Shaping a minibinder against LptA

A tyrosine sits on a beta strand of LptA, the lipopolysaccharide export system protein from Halomonas, offering a ring to lean against and a hydroxyl for hydrogen bonding. Nearby runs a strand in which leucines alternate with aspartates. This was the site for a series of variants of an 81-residue minibinder. All the structures and binding outcomes described here were predicted by computer, and none was measured.

The target sequence: MNASLRTALFALTLPLATAAMAQSQAPIEVEADRLDLDQRAGTAVYSGNVDIRQGEMQLRGERVEIQRNDAGELSRAIATGERAYLRNQLEDQETPMEGWARRIVYHVAERRVELIDQAELTQQGDRFQGGRLEYFIDQEVVQARSDVSGSDNQRIRMTLQPEQ

The starting binder: QRRAEEFEQTMRIETPEELEAVAEYKEELLQRRERGEAIRGSFDLNDPVQRNKGFLAFGDILDLEIELDEEEGTVTLRPPQ

Predicted starting complex, target first:
Amino acid sequence: MNASLRTALFALTLPLATAAMAQSQAPIEVEADRLDLDQRAGTAVYSGNVDIRQGEMQLRGERVEIQRNDAGELSRAIATGERAYLRNQLEDQETPMEGWARRIVYHVAERRVELIDQAELTQQGDRFQGGRLEYFIDQEVVQARSDVSGSDNQRIRMTLQPEQ
Amino acid sequence: QRRAEEFEQTMRIETPEELEAVAEYKEELLQRRERGEAIRGSFDLNDPVQRNKGFLAFGDILDLEIELDEEEGTVTLRPPQ
């Protein structure tokens, strides 16, 4: 009986970063129900309960599209859902950073995350909400943006927890 | 080359029939590339054969080297030298 083999083999689906990027970073692991490849577009699309992990970072969504730049390097991961979810456990913190948005874009080389449409992010007791948030993983910095047109639904909200 | 040899992803093939299918698909990918035919495909990752083929196709599209070890029953993807 080979009961455990499917999960182990699936977990060996490739690190996205390819070797050039992954030398200093943990491998990227992907779980999903389906993979659609289009070589002319330079894209790979995972769909169906997608879960992507790299070290302490996790990205989940209904669909994740992986893109390459002109040099052939993995450049972006685009997660979508109602909502997509981002988690990163920081070394010196008891609670993880968590984010939600209908679209989350991970810029692999920059280690920068954009949260777009119904974006919400919590970190160290602080809460950020808006139409667009940026998170810089290595600096642990959040920037809020309100560059969507229309005046009714694009207020940026911040709830900050005072330091002791 | 020296920088890349420590980072590999290896998939184990469970049966001789799966190994043969993987070897044939690897050859198909090579021939399609030589003919200028782009890969476009859909793979059900819950099916072992399709998961194996998706693994190879994904590596090929990313210009990773595909090494099939028929004696060990393994497929390894690694950065180009």

In the starting model, the binder's second strand and its flanking loops lay along the target strand. Binder residues Ile39, Gly41, Phe43 and Leu45 paired backbone to backbone with target Gln39, Leu37, Leu35 and Asp33, respectively. The binder's second helix covered the adjoining surface, where its Phe58 met that tyrosine, target Tyr46. Each candidate was made from the working design, meaning the best one up to that point.

The Leu45Glu candidate was compared with the starting design, and its predicted binding was far worse. The binder's leucine had reached from a loop to touch target Ala32, Asp33, Arg34, Leu35 and Tyr46, while the glutamate version could not be placed reliably. A negative charge probably sat poorly on this partly oily patch beside an aspartate. Leucine stayed.

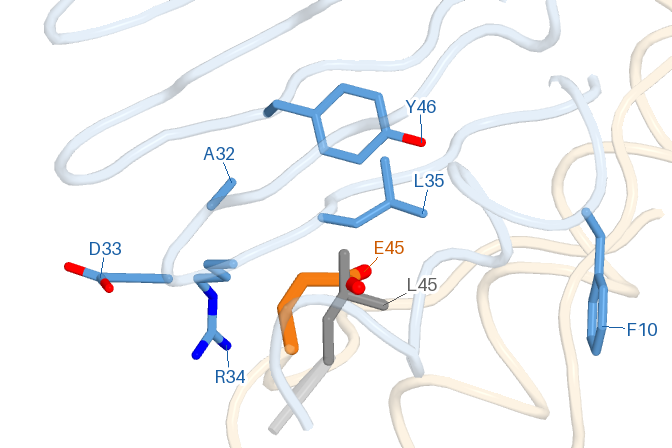
Leu45Glu, with the old side chain in gray, the new one in orange, and target residues including Asp33, Leu35 and Tyr46 in blue. Each close-up shows one of several predicted models, with close polar atoms joined by dashes; the description keeps to bonds found in a majority of the models.

Phe43Tyr strengthened the modelled association and became part of the working design. On the binder's second strand, phenylalanine had rested against target Leu35 and Leu37. In a shifted pose, tyrosine kept the backbone hydrogen bond to Leu35 but packed only against Leu37. Its hydroxyl had no evident target partner, so the contacts did not explain the gain.

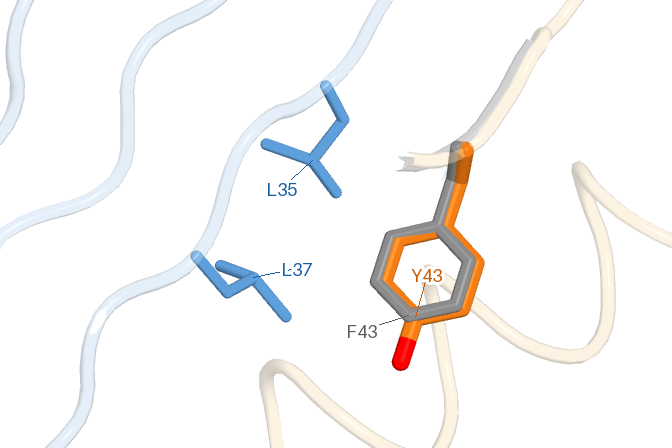
Phe43Tyr beside target Leu35 and Leu37.

The candidate carrying Leu45Gln and Arg51Ile was predicted to bind far worse and was dropped. It put a polar amide in place of the loop leucine and removed a second-helix arginine that had lain against target Ala8, Leu9 and Phe10. No dependable pose emerged, and either mutation could have been responsible.

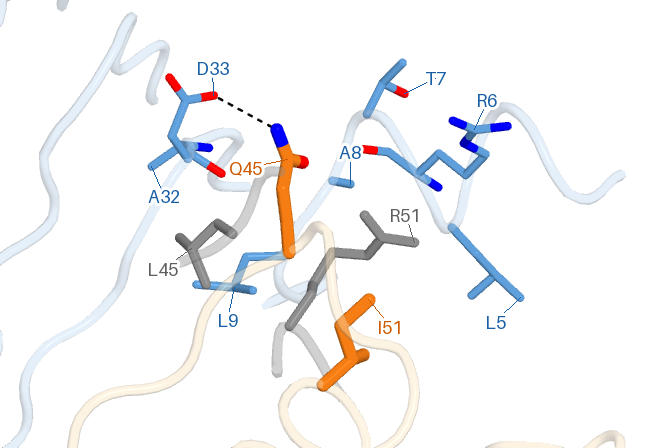
Leu45Gln and Arg51Ile with target residues including Ala8, Leu9, Ala32 and Asp33.

With Asn46Tyr and Arg51Tyr in place, expected binding fell sharply. The binder's loop residue Asn46 had hydrogen bonded to target Asp33, and a bulky ring may have been unable to copy that short polar link. However, Arg51 changed too, and the model settled on no clear arrangement that might separate the effects. Neither mutation was kept.

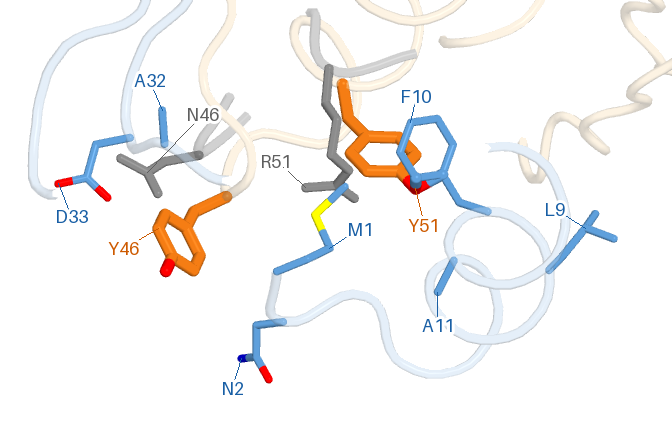
Asn46Tyr and Arg51Tyr with target residues including Leu9, Phe10, Ala32 and Asp33.

Arg40His with Tyr43Trp gave a much worse predicted binder, and the pair was set aside. On the second strand, binder Arg40 had formed a salt bridge with target Asp38, while Tyr43 leaned on target Leu37. Histidine is mostly uncharged and tryptophan needs more room, so either could have upset the strand pairing, though there was no trustworthy complex to inspect.

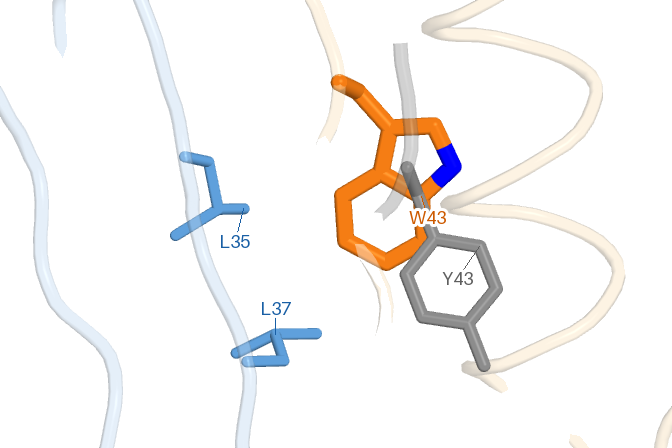
Tyr43Trp beside target Leu35 and Leu37.

A candidate combining Arg40Gln and Leu45Phe was set against the working design, and its computed binding was far worse. It gave up the charge facing target Asp38 and put a rigid ring into the binder's loop, leaving no convincing docked structure. The loss could not be assigned to either mutation alone, and both were discarded.

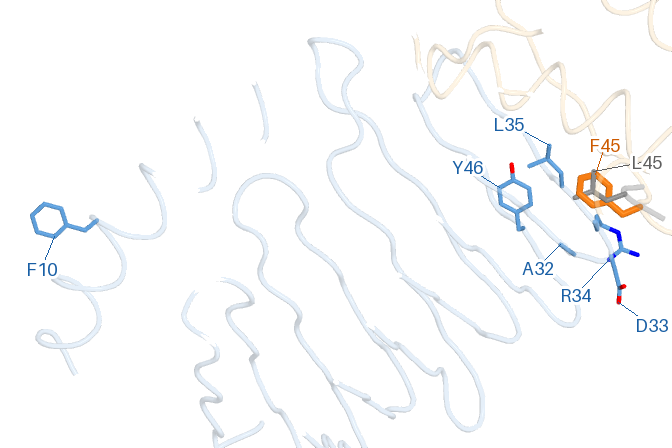
Leu45Phe with target residues including Asp33, Arg34, Leu35 and Tyr46.

Relative to the working design, Phe58Asn left the predicted association about the same. The helix phenylalanine had been touching target Leu37 and Ala44. The asparagine version docked differently, retaining Leu37 and hydrogen bonding to target Tyr46. The new polar contact may have offset the lost packing, but with no net gain, Phe58 remained.

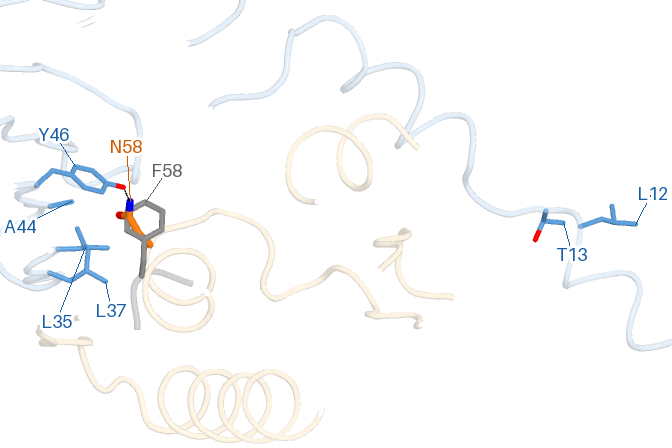
Phe58Asn with target residues including Leu37, Ala44 and Tyr46.

The Ile39Val candidate was predicted to bind about as well and was not adopted. Both versions of this loop residue held target Gln39 through their backbone, which probably made the missing methyl group unimportant. As the pose shifted, binder Gln9 met target Ile28 and binder Arg51 left target Phe10.

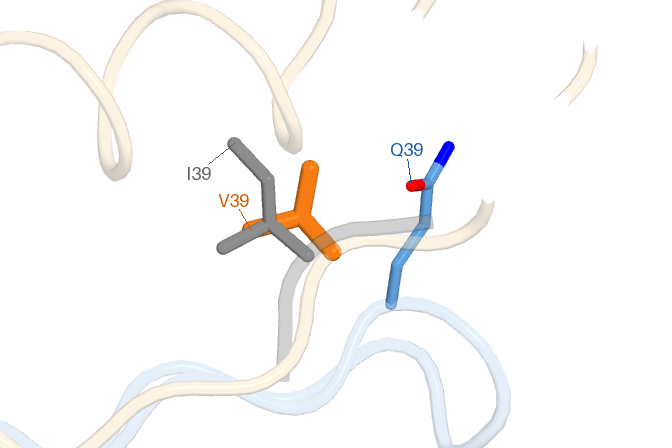
Ile39Val beside target Gln39.

With Leu45Asp in place, the binder was expected to bind far worse, so leucine again stayed. Its broad contact with target Ala32 through Leu35 and Tyr46 gave way to an uncertain placement. As with glutamate, the likely trouble was a loss of nonpolar surface combined with an acid close to target Asp33.

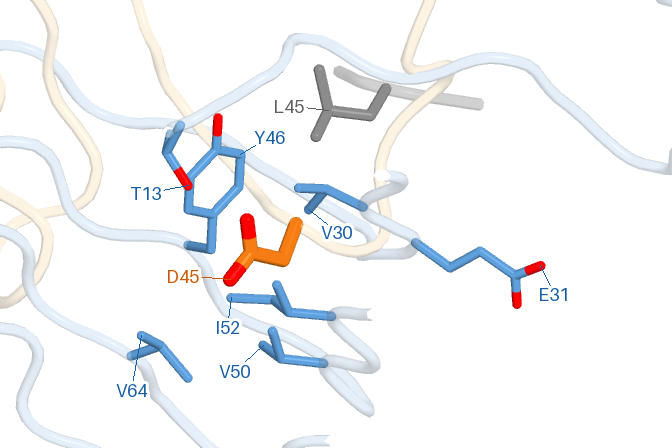
Leu45Asp with target residues including Val30, Glu31 and Tyr46.

Glu37Arg with Ile39Phe brought no real change in predicted binding. Binder position 37 only grazed target Gln39, whichever charge it carried. Further along the loop, phenylalanine preserved the backbone bonds and added packing against target Leu37 and Gln39 in a shifted pose. The extra contact brought no evident benefit, and the working design stood.

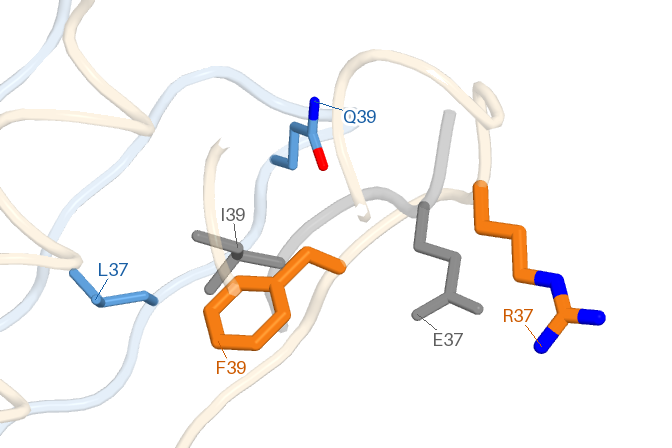
Glu37Arg and Ile39Phe with target Leu37 and Gln39.

The candidate with Gln9Asp and Phe55Lys was weighed against the working design, and its predicted binding was better. Gln9, on the binder's first strand, had touched target Leu12, and Phe55, on the second helix, had brushed target Phe10 and Ala11. Neither replacement made a lasting contact. Instead the binder shifted, bringing its Phe7, Leu64 and Thr76 against target Glu31, Ile28 and Pro27, respectively, while its Arg51 left target Phe10. Letting go of the target's N-terminal stretch may have allowed a better fit. Both mutations were carried forward, their separate contributions unknown.

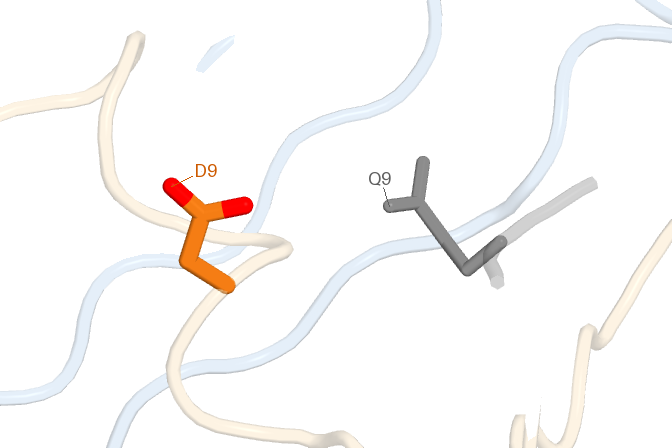
Gln9Asp, with no target residue near enough to be drawn.

Together, Ile39Val and Ile61Phe strengthened the computed association and entered the working design. On the second helix, Ile61 had contacted target Leu37, Gln39 and Arg68. Phenylalanine spread across Leu37, Gly42, Thr43, Ala44 and Arg68, and its backbone hydrogen bonded to that arginine. Meanwhile, target Gln39 gained packing from binder Ala38 and Val39 and a hydrogen bond from binder Asp60. The shift also brought binder Asp9 onto target Pro27, at the cost of some packing elsewhere. Since Ile39Val alone had been neutral, the ring was the likelier contributor, although that test had used an earlier working design.

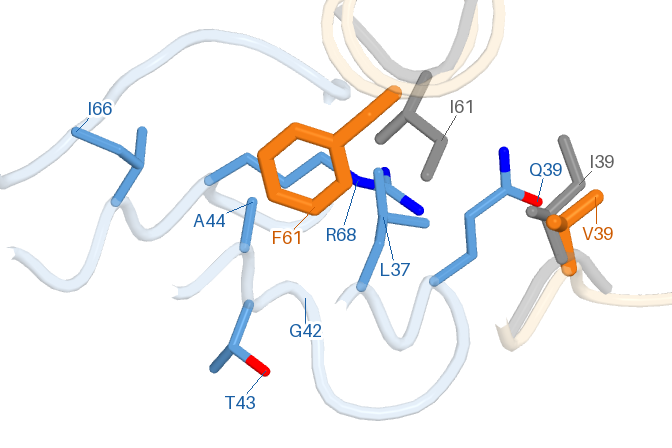
Ile39Val and Ile61Phe with target residues including Leu37, Gln39, Gly42, Thr43, Ala44 and Arg68.

The candidate with Ala38Lys and Ala57Leu was predicted to bind worse and was left behind. The loop lysine touched target Gln39 and Arg40, just as alanine had. The helix leucine pressed against target Leu37, which Ala57 had scarcely reached, and binder Tyr43 lost its packing against target Leu35. Added bulk may have disturbed the neighboring strand, but neither mutation was tested alone.

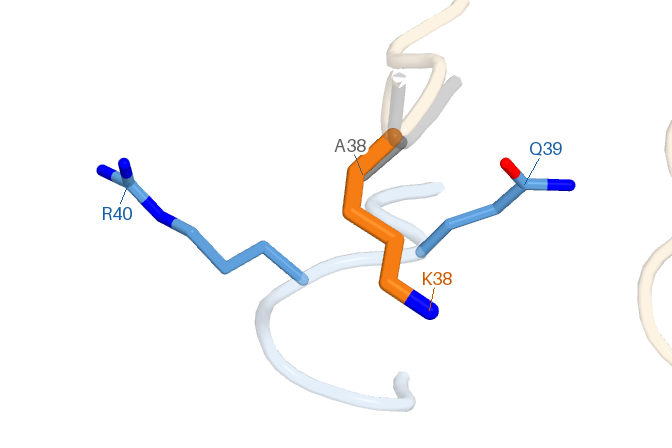
Ala38Lys beside target Gln39 and Arg40.

With Leu45Arg in place, modelled binding was worse, and the mutation was not kept. Arginine retained the backbone bond to target Asp33 and found a salt bridge with target Glu31, but it no longer packed against Arg34, Leu35 or Tyr46. Binder Asn46 also lost its hydrogen bond to target Asp33. The new charge pair apparently could not repay those losses.

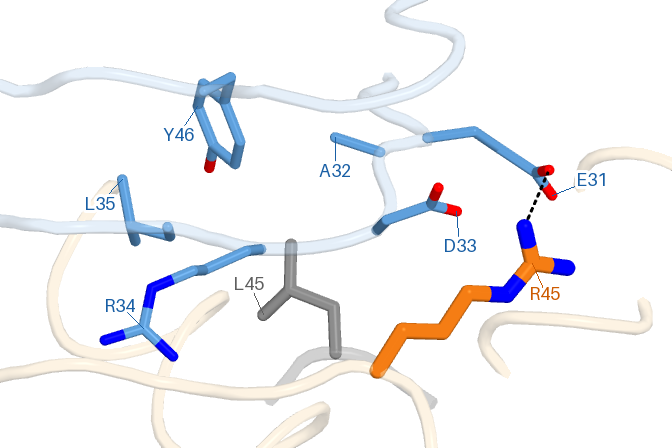
Leu45Arg with target residues including Glu31, Asp33, Leu35 and Tyr46.

Asp9Gln with Phe61Val made a far worse predicted binder, so the working design was unchanged. Glutamine traded packing against target Pro27 for a hydrogen bond to the backbone of target Ile28. Valine kept the backbone bond to target Arg68 but packed only against Gln39, abandoning the surface the ring had covered. Binder Ala38, Val39 and Asp60 also lost their added contacts with target Gln39. This fitted a preference for a large side chain at position 61 without isolating it.

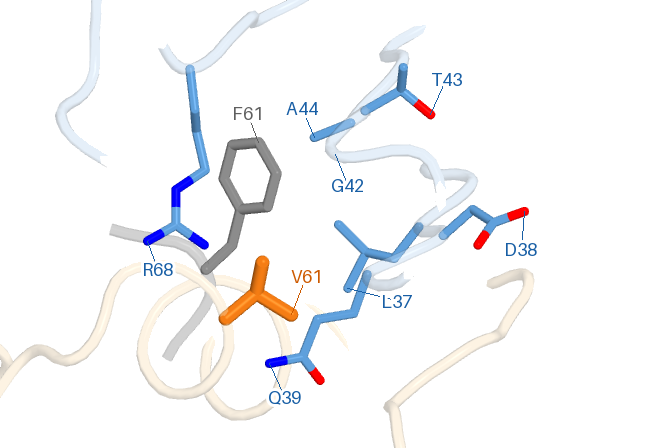
Phe61Val with target residues including Leu37, Gln39, Ala44 and Arg68.

The Glu8Ile candidate was compared with the working design, and its predicted binding was roughly equivalent. This binder loop glutamate had only skimmed target Pro27, and isoleucine found no consistent partner. The position seemed too peripheral to matter much, and Glu8 stayed.

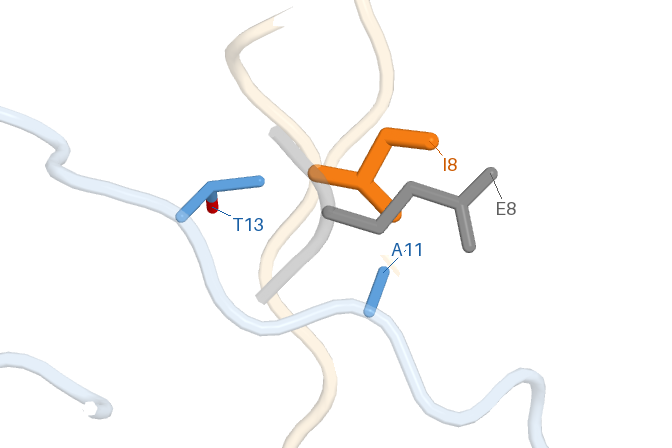
Glu8Ile with target Ala11 and Thr13.

Arg3Ser with Leu45Tyr did not appreciably alter the modelled association, and neither was adopted. Binder loop position 3 had no stable hold on the target in either form. Tyr45 kept the backbone bond to target Asp33, packed against Asp33, Leu35 and Tyr46, and hydrogen bonded to Tyr46. That may have balanced the contacts lost by binder Asp9 and Asn46. It also cautioned against blaming ring size alone for the earlier Arg40Gln and Leu45Phe result.

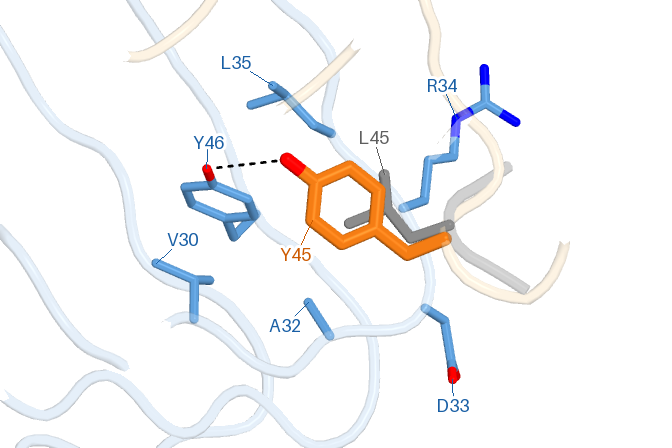
Leu45Tyr with target residues including Asp33, Leu35 and Tyr46.

The best design overall carried Gln9Asp, Ile39Val, Phe43Tyr, Phe55Lys and Ile61Phe. It had a confidently modelled interface and was predicted to bind far better than the start.

Its sequence: QRRAEEFEDTMRIETPEELEAVAEYKEELLQRRERGEAVRGSYDLNDPVQRNKGKLAFGDFLDLEIELDEEEGTVTLRPPQ

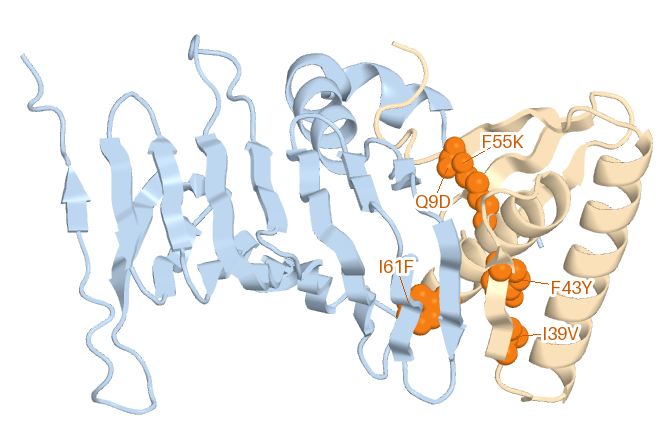
The whole final complex, with the target in pale blue, the binder in pale orange and the side chains that differ from the start as orange spheres.

The predictions favored a binder that paired its backbone with the target from Asp33 to Gln39 and answered the aspartates there with polar side chains. Binder Arg40 met target Asp38, binder Ser42 met Asp36, and binder Asn46 met Asp33. Along that stretch of the binder, tyrosine was preferred to phenylalanine at position 43, while position 39, working mainly through its backbone, tolerated several nonpolar residues.

They also favored broad packing at binder positions 45 and 61. Position 45 suited an uncharged side chain that reached target Leu35 and Tyr46, with leucine never bettered and tyrosine comparable in the one setting tried. Position 61 did best in designs with phenylalanine lying across target Leu37, Gly42 to Ala44, and Arg68. Binder Asp9 and Lys55 helped as a pair. The clearest thing to avoid was a charge at position 45, whether acidic or basic. On the less certain evidence of paired mutations, the predictions also argued against shrinking position 61, replacing binder Arg40, Asn46 or Arg51, putting tryptophan at 43, or enlarging positions 38 and 57 together.